Designing a minibinder for a Microvirga glutathione S-transferase family protein

The target is a glutathione S-transferase family protein from Microvirga.

Target sequence: MVGTTWWSEDRFEQADVLSWISFQQSSLMLPLAQLRLHRARHPHRFVDPQMVKGWEQQAGQALGCLNDRLSELSDSDWLATAGHPSVADVVVYPYTRLARIGGIDLEVMPAVGKWLQRFESLPNYSPLIPGHPELNESTVEML

Starting binder sequence: SSLEEIKKILKDFFREMIKKLSALNGDDDDDDFDDFFEEDIEIFLKAIKIVFKSEGDDSKGFEAFIKVIKEMIEELKKQ

Predicted complex (target, then binder):
């Protein structure tokens, strides 16, 4: 069914999609956004080092959770759905892809790196920020 | 259009997030947050367009996303 490729008719997968949307907005995006703001956008502004350490811990826990889940997947499965991606993958992708700009080392999370590469190979994919080679990288060797 | 509705709901969500961040931190420059999150909204919309290119304007995944974000906006307003 063309209109359900990014969703699911399975109630358990539907619940997983909703859960990952909530995870992205509640757990993943804020610490990653804060790290990127302070390390790349405004690196000369003073920030209490304890705040930065807190954001690093929160981001590490969220990305660790993501990496653990992705490590359990078969080659054909995606974050919330079997055999095809869903909006869960779409909404979790941007802050995860950009985490390196905030100083997060994605190389210690190899399942995340693999998943990023799979997402970037999808039909109709467009890079988030054209003109930034480190953000448009499609290979694990550059992460 | 569905993309315009998503953009509007994302703007509402980030506005509530900025209010919460301002209350927690107390001293960060609000215009730095405004510019930064406007860029993030466009990045997020860029990723979401993959679904529009695949499904056009009809998407149950988008309906689920909008529902979750609206619920989170209401929760942020309670704080």
């Amino acid at each position: 069914m063309v209109g359900t490729t990014w969703w699911s008719e399975d109630r358990f997968e539907q619940a997983d999609v909703l859960s990952w949307i909530s995870f992205q907005q509640s757990s993943l995006m804020l610490p990653l956004a804060q790290l990127r703001l302070h390390r790349a956008r405004h690196p000369h502004r003073f920030v209490d080092p304890q705040m930065v350490k807190g954001w690093e811990q929160q981001a590490g826990q969220a990305l660790g959770c993501l990496n653990d889940r992705l490590s359990e997947l078969s080659d054909s499965d995606w974050l919330a759905t079997a055999g095809h991606p869903s909006v869960a993958d779409v909404v979790v992708y941007p802050y995860t892809r950009l985490a390196r700009i905030g100083g997060i080392d994605l190389e210690v999370m190899p399942a995340v790196g693999k998943w990023l590469q799979r997402f970037e190979s999808l039909p109709n994919y467009s890079p988030l920020i054209p003109g930034h080679p480190e953000l448009n990288e499609s290979t694990v060797e550059m992460l | 259009s569905s993309l315009e509705e998503i953009k509007k709901i994302l703007k509402d969500f980030f506005r509530e997030m900025i209010k919460k961040l301002s209350a927690l931190n107390g001293d960060d420059d609000d215009d730095d947050f405004d510019d930064f999150f406007e860029e993030d909204i466009e990045i997020f919309l860029k990723a979401i367009k993959i679904v529009f290119k695949s499904e056009g304007d009809d998407s149950k995944g988008f309906e689920a996303f909008i529902k979750v974000i609206k619920e989170m906006i209401e929760e942020l307003k309670k704080q």

All structures and binding outcomes described here are computed predictions, not measurements.

1. What does F44E, an aromatic ring exchanged for an acid in the binder's second helix, do? It is predicted to strengthen binding. The phenylalanine rests against target V91 and P94, whereas the glutamate lies against target Y95 and hydrogen-bonds to it. A polar partner may suit that tyrosine, though binder V51 also gains contact with target V90. This variant becomes the working design.

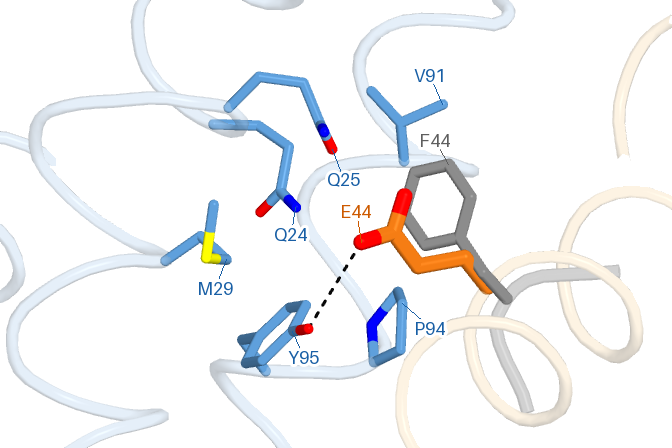
F44E is shown near target V91, P94 and Y95, with the old side chain gray, the new one orange and target residues blue. Here and below, any dashes link polar atoms that lie close in one sampled model; the text follows the consensus of the predictions, so the two can differ.

2. How does E55T, further along that helix, fare? Predicted binding is sharply reduced. The glutamate touches target T4, T5 and W6 and hydrogen-bonds to the backbone of the last two. Threonine only touches T5, probably because it is too short to make those bonds, and binder I50 leaves target W6. The working design keeps E55.

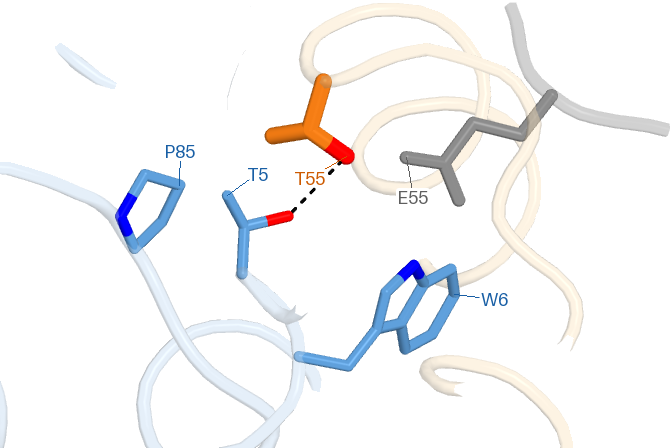
E55T is shown beside target T5, W6 and P85, with the old binder overlaid on the new pose.

3. What follows from F13L in the first helix? It is predicted to weaken binding greatly. Phenylalanine spans target Q25 and M29, while leucine reaches only Q25, and binder D40 loses its hydrogen bond to target Y95. The broad ring seems to cover surface that a smaller hydrophobic group cannot, and it stays.

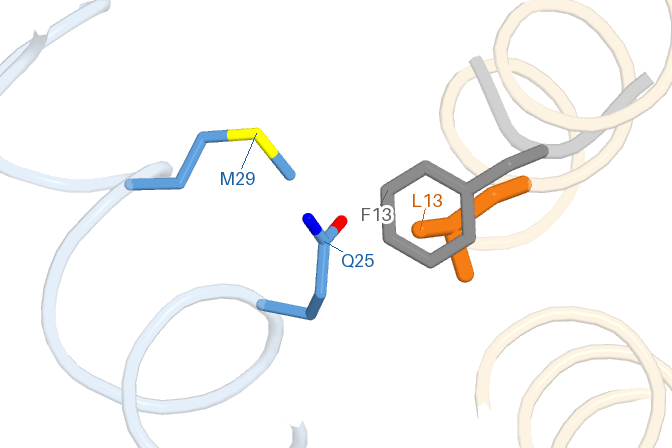
F13L is shown with target Q25 and M29.

4. What happens when V51W puts a large ring on the second helix? Predicted binding is reduced, and the mutation is dropped. Tryptophan adds target V87 to the valine's partners, W6 and V90. However, binder I50 loses target W6, and binder E55 loses its hydrogen bonds to the target backbone, suggesting that the ring crowds its neighbours.

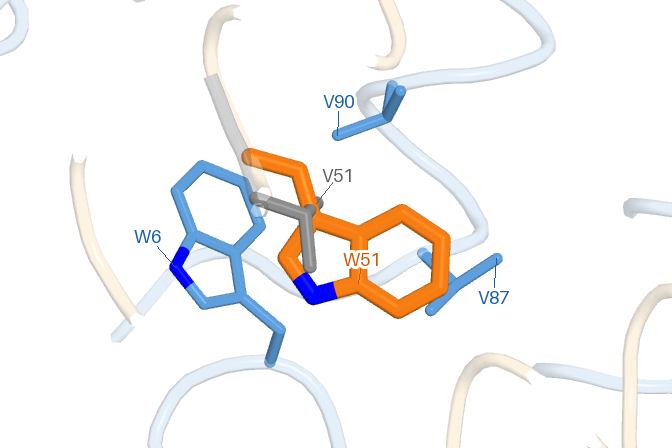
V51W is shown with target W6, V87 and V90.

5. And D29Q, which removes a charge from a binder loop? This is predicted to weaken binding. Aspartate only grazes target R45, and glutamine only grazes target L37, which explains little. The cost may be indirect: binder D40 and E55 lose hydrogen bonds to target Y95 and T5, although binder E44 gains one to target Q25. The aspartate remains.

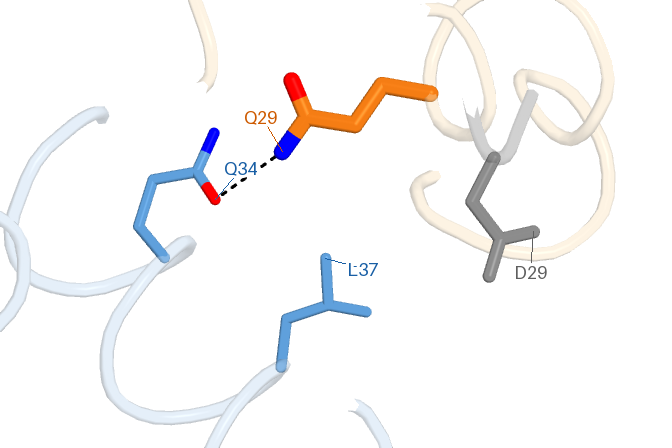
D29Q is shown near target Q34 and L37, with the old binder overlaid on the new pose.

6. What does one extra carbon do in V68L, on the third helix? Predicted binding is greatly reduced. Both side chains meet target L18, I21 and S22, but binder D32 loses its salt bridge to target R45 and binder D40 its hydrogen bond to target Y95. Leucine may alter how the binder sits, and the working design retains valine.

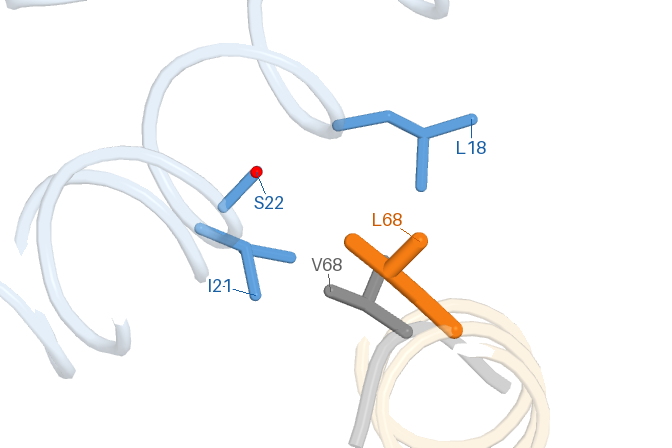
V68L is shown against target L18, I21 and S22.

7. How does an aromatic replacement, E55Y, compare with the working design? It is predicted to weaken binding and is set aside. Tyrosine touches target T5, W6, P85 and L122 but lacks the glutamate's bonds to the backbone, while binder I50 loses target W6 and F119. Both replacements here give up those bonds and disturb I50, which wider contact apparently does not offset.

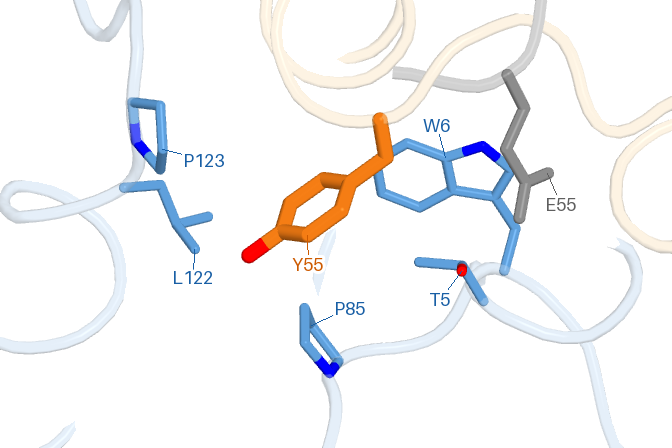
E55Y is shown near target T5, W6, P85 and L122, with the old binder overlaid on the new pose.

8. What about V51I, back in the second helix? Predicted binding is improved. Like tryptophan, isoleucine reaches target V87 while keeping W6 and V90. This time binder I50 is undisturbed and binder E44 gains a hydrogen bond to target Q25, though binder E55 loses its bond to target W6. A modest enlargement seems to fit this hydrophobic patch, and V51I joins the working design.

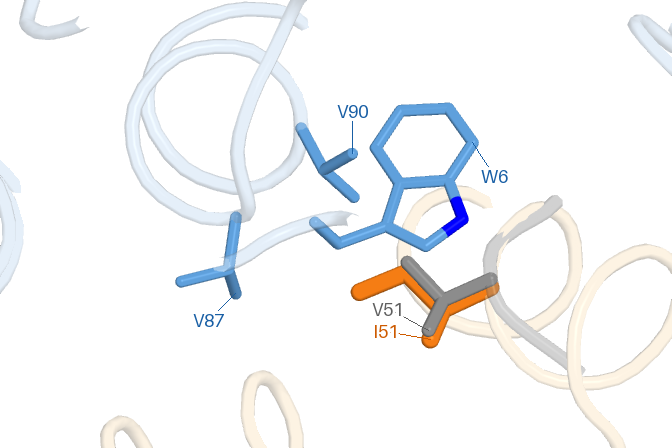
V51I is shown with target W6, V87 and V90.

9. Does neutralizing an acid early in the second helix, with D32Q, matter? Predicted binding is essentially unchanged. Neither side chain holds a lasting contact with the target in this comparison, so there seems little to gain or lose. The mutation is not kept.

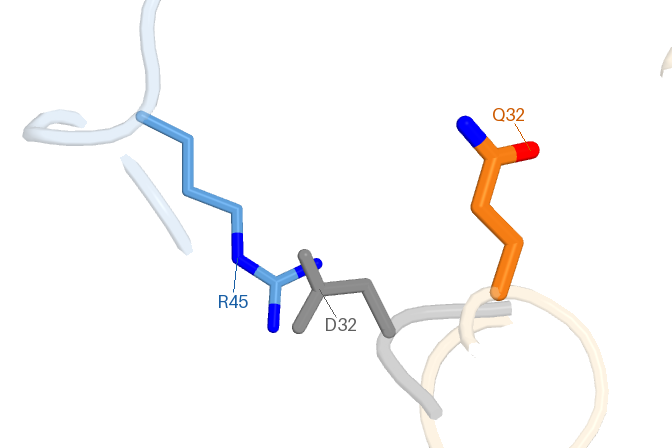
D32Q is shown near target R45.

10. What comes of reversing a third-helix charge with K70D? It is predicted to strengthen binding. Neither residue steadily touches the target, so direct contacts do not explain this, but the binder shifts position. Its E5 now meets target W7 and its I6 meets target W6 and W7, while its F13 and F14 leave target M29 and its M17 leaves target L30. The new seating may account for the gain, and K70D is carried forward.

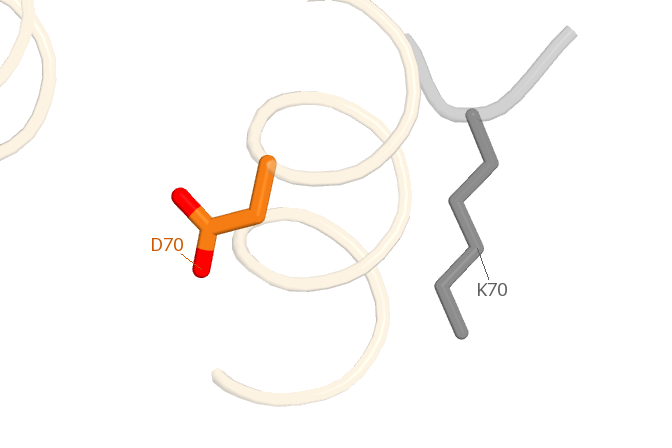
K70D is shown with the old binder overlaid on the new pose and no target residue close enough to draw.

11. What does another charge reversal, D32K, bring? Predicted binding stays about the same. In the shifted working design, binder D32 forms a salt bridge with target R45, whereas lysine finds no steady partner. That bridge appears dispensable, and the working design stands.

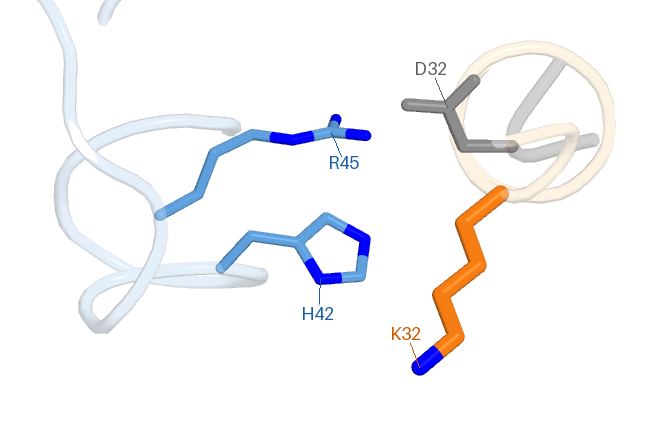
D32K is shown near target H42 and R45.

12. And the same exchange in the first helix, E5K? Predicted binding is reduced. Glutamate lies against target W7, but lysine makes no lasting contact. The binder shifts again, its I6 losing target W6 and W7 and its I9 losing W7, despite new contacts elsewhere. This suggests that seating the first helix on these tryptophans matters. The glutamate is retained.

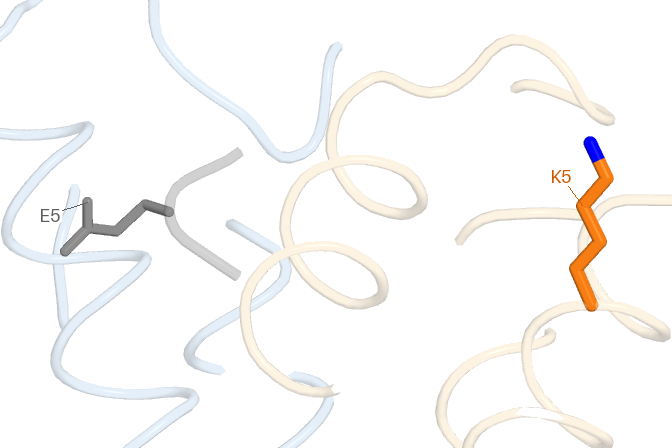
E5K is shown with the old binder overlaid on the new pose and no target residue near enough to draw.

13. What does adding a hydroxyl through F33Y do in the second helix? It leaves predicted binding about level. Phenylalanine has no steady partner here, while tyrosine touches target L37 and R45 and hydrogen-bonds to the arginine. Binder D32 loses its salt bridge to that same arginine, so one interaction may simply replace another. The variant is not adopted.

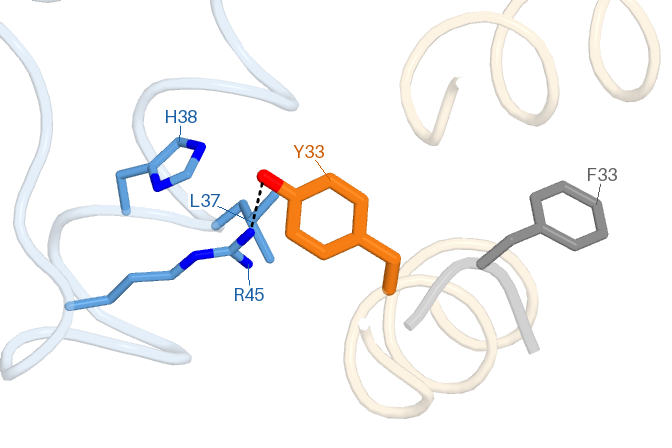
F33Y is shown with target L37, H38 and R45.

14. How does M17L, a flexible chain exchanged for a branched one in the first helix, turn out? Predicted binding is little changed. Leucine keeps target M29 but loses target Y95, while binder K20 and I43 pick up target L30 and P94, respectively. These changes may balance, and methionine stays.

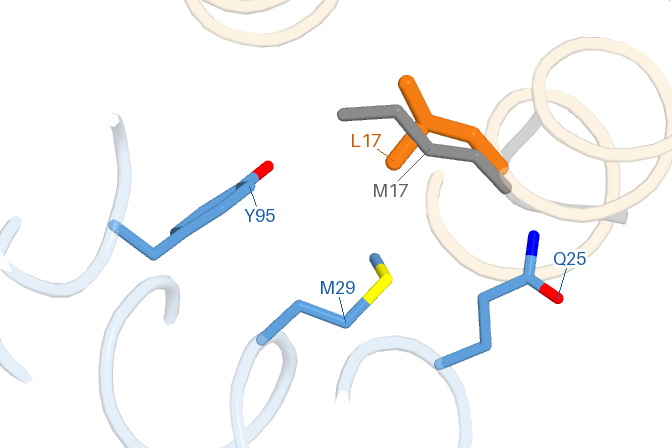
M17L is shown with target Q25, M29 and Y95.

15. What happens with D40S, in the middle of the second helix? Predicted binding is about unchanged. Aspartate forms a salt bridge with target R36 and a hydrogen bond with target Y95, whereas serine only hydrogen-bonds to R36. Binder E39 takes up a salt bridge with that arginine, which may compensate. The working design keeps aspartate.

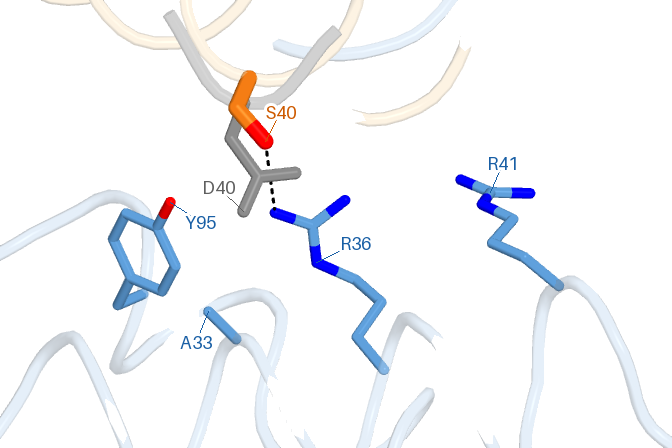
D40S is shown with target A33, R36, R41 and Y95.

16. What does removing a methyl group with A47G do to the same helix? It is predicted to weaken binding severely. Alanine sits against target P94, while the glycine variant cannot be placed reliably on the target, so its contacts are unknown. Glycine may both leave a gap and destabilize the helix. Alanine is kept.

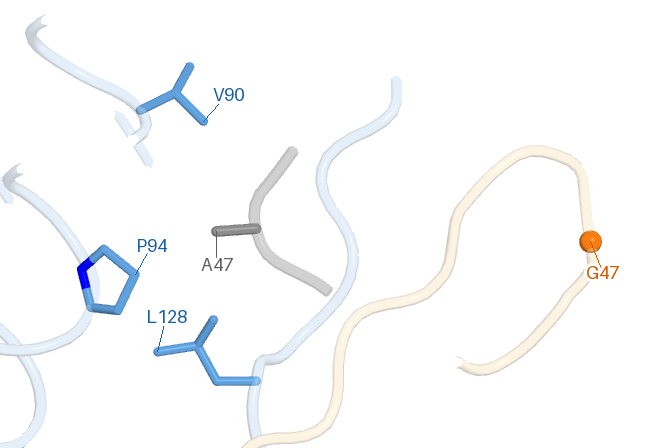
A47G is shown near target V90, P94 and L128, with the variant overlaid on the earlier design's pose.

17. What results when L24E adds an acid to the first helix? Predicted binding is much the same, and the mutation is not retained. Leucine touches target L30 and Q34; glutamate keeps L30 and hydrogen-bonds to Q34. Binder D32 loses its bridge to target R45, and binder E55 its contact with target W6. This partly polar spot seems to accept either side chain.

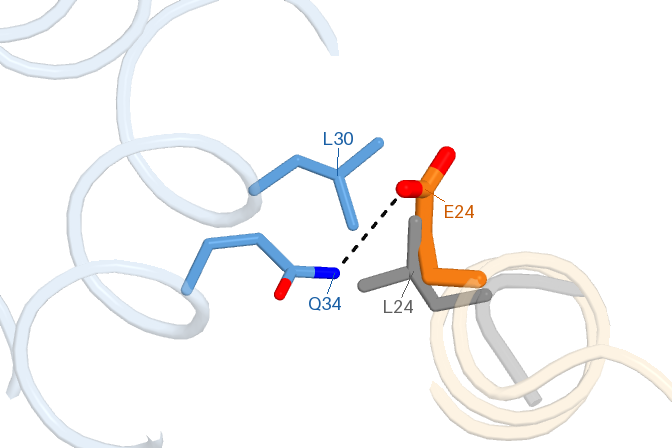
L24E is shown with target L30 and Q34.

The best design overall combines F44E, V51I and K70D. Its predicted binding is greatly improved over the start, and its interface is modelled with confidence.

Final binder sequence: SSLEEIKKILKDFFREMIKKLSALNGDDDDDDFDDFFEEDIEIELKAIKIIFKSEGDDSKGFEAFIKVIDEMIEELKKQ

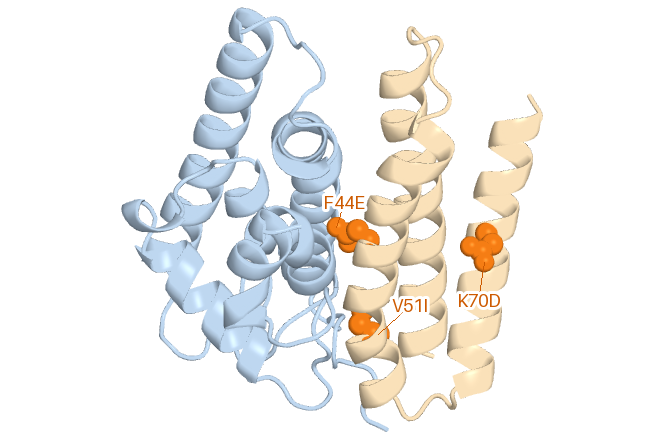
The final complex is shown with the target pale blue, the binder pale orange and the side chains changed by F44E, V51I and K70D as orange spheres.

So what does this target want from a binder? Along the second helix, the predictions favor glutamate at 44, which finally hydrogen-bonds to target Q24, alanine at 47 against target P94, and isoleucine at 51 against target W6, V87 and V90, with binder I50 also on W6. They favor aspartate at 70, away from the interface, and a first helix whose E5, I6 and I9 meet target W7. Before the binder shifts, they also prefer its aromatic F13, compact V68 and hydrogen-bonding E55, none of which is retested afterward.

Binder positions 17, 24, 32, 33 and 40 tolerate the replacements tried. The predictions argue most strongly against glycine at 47, threonine at 55 and leucine at 13 or 68, and also against tryptophan at 51, tyrosine at 55, lysine at 5 and glutamine at 29. Around target W6 especially, they favor a side chain that fits among its neighbours over one that merely reaches more of the target.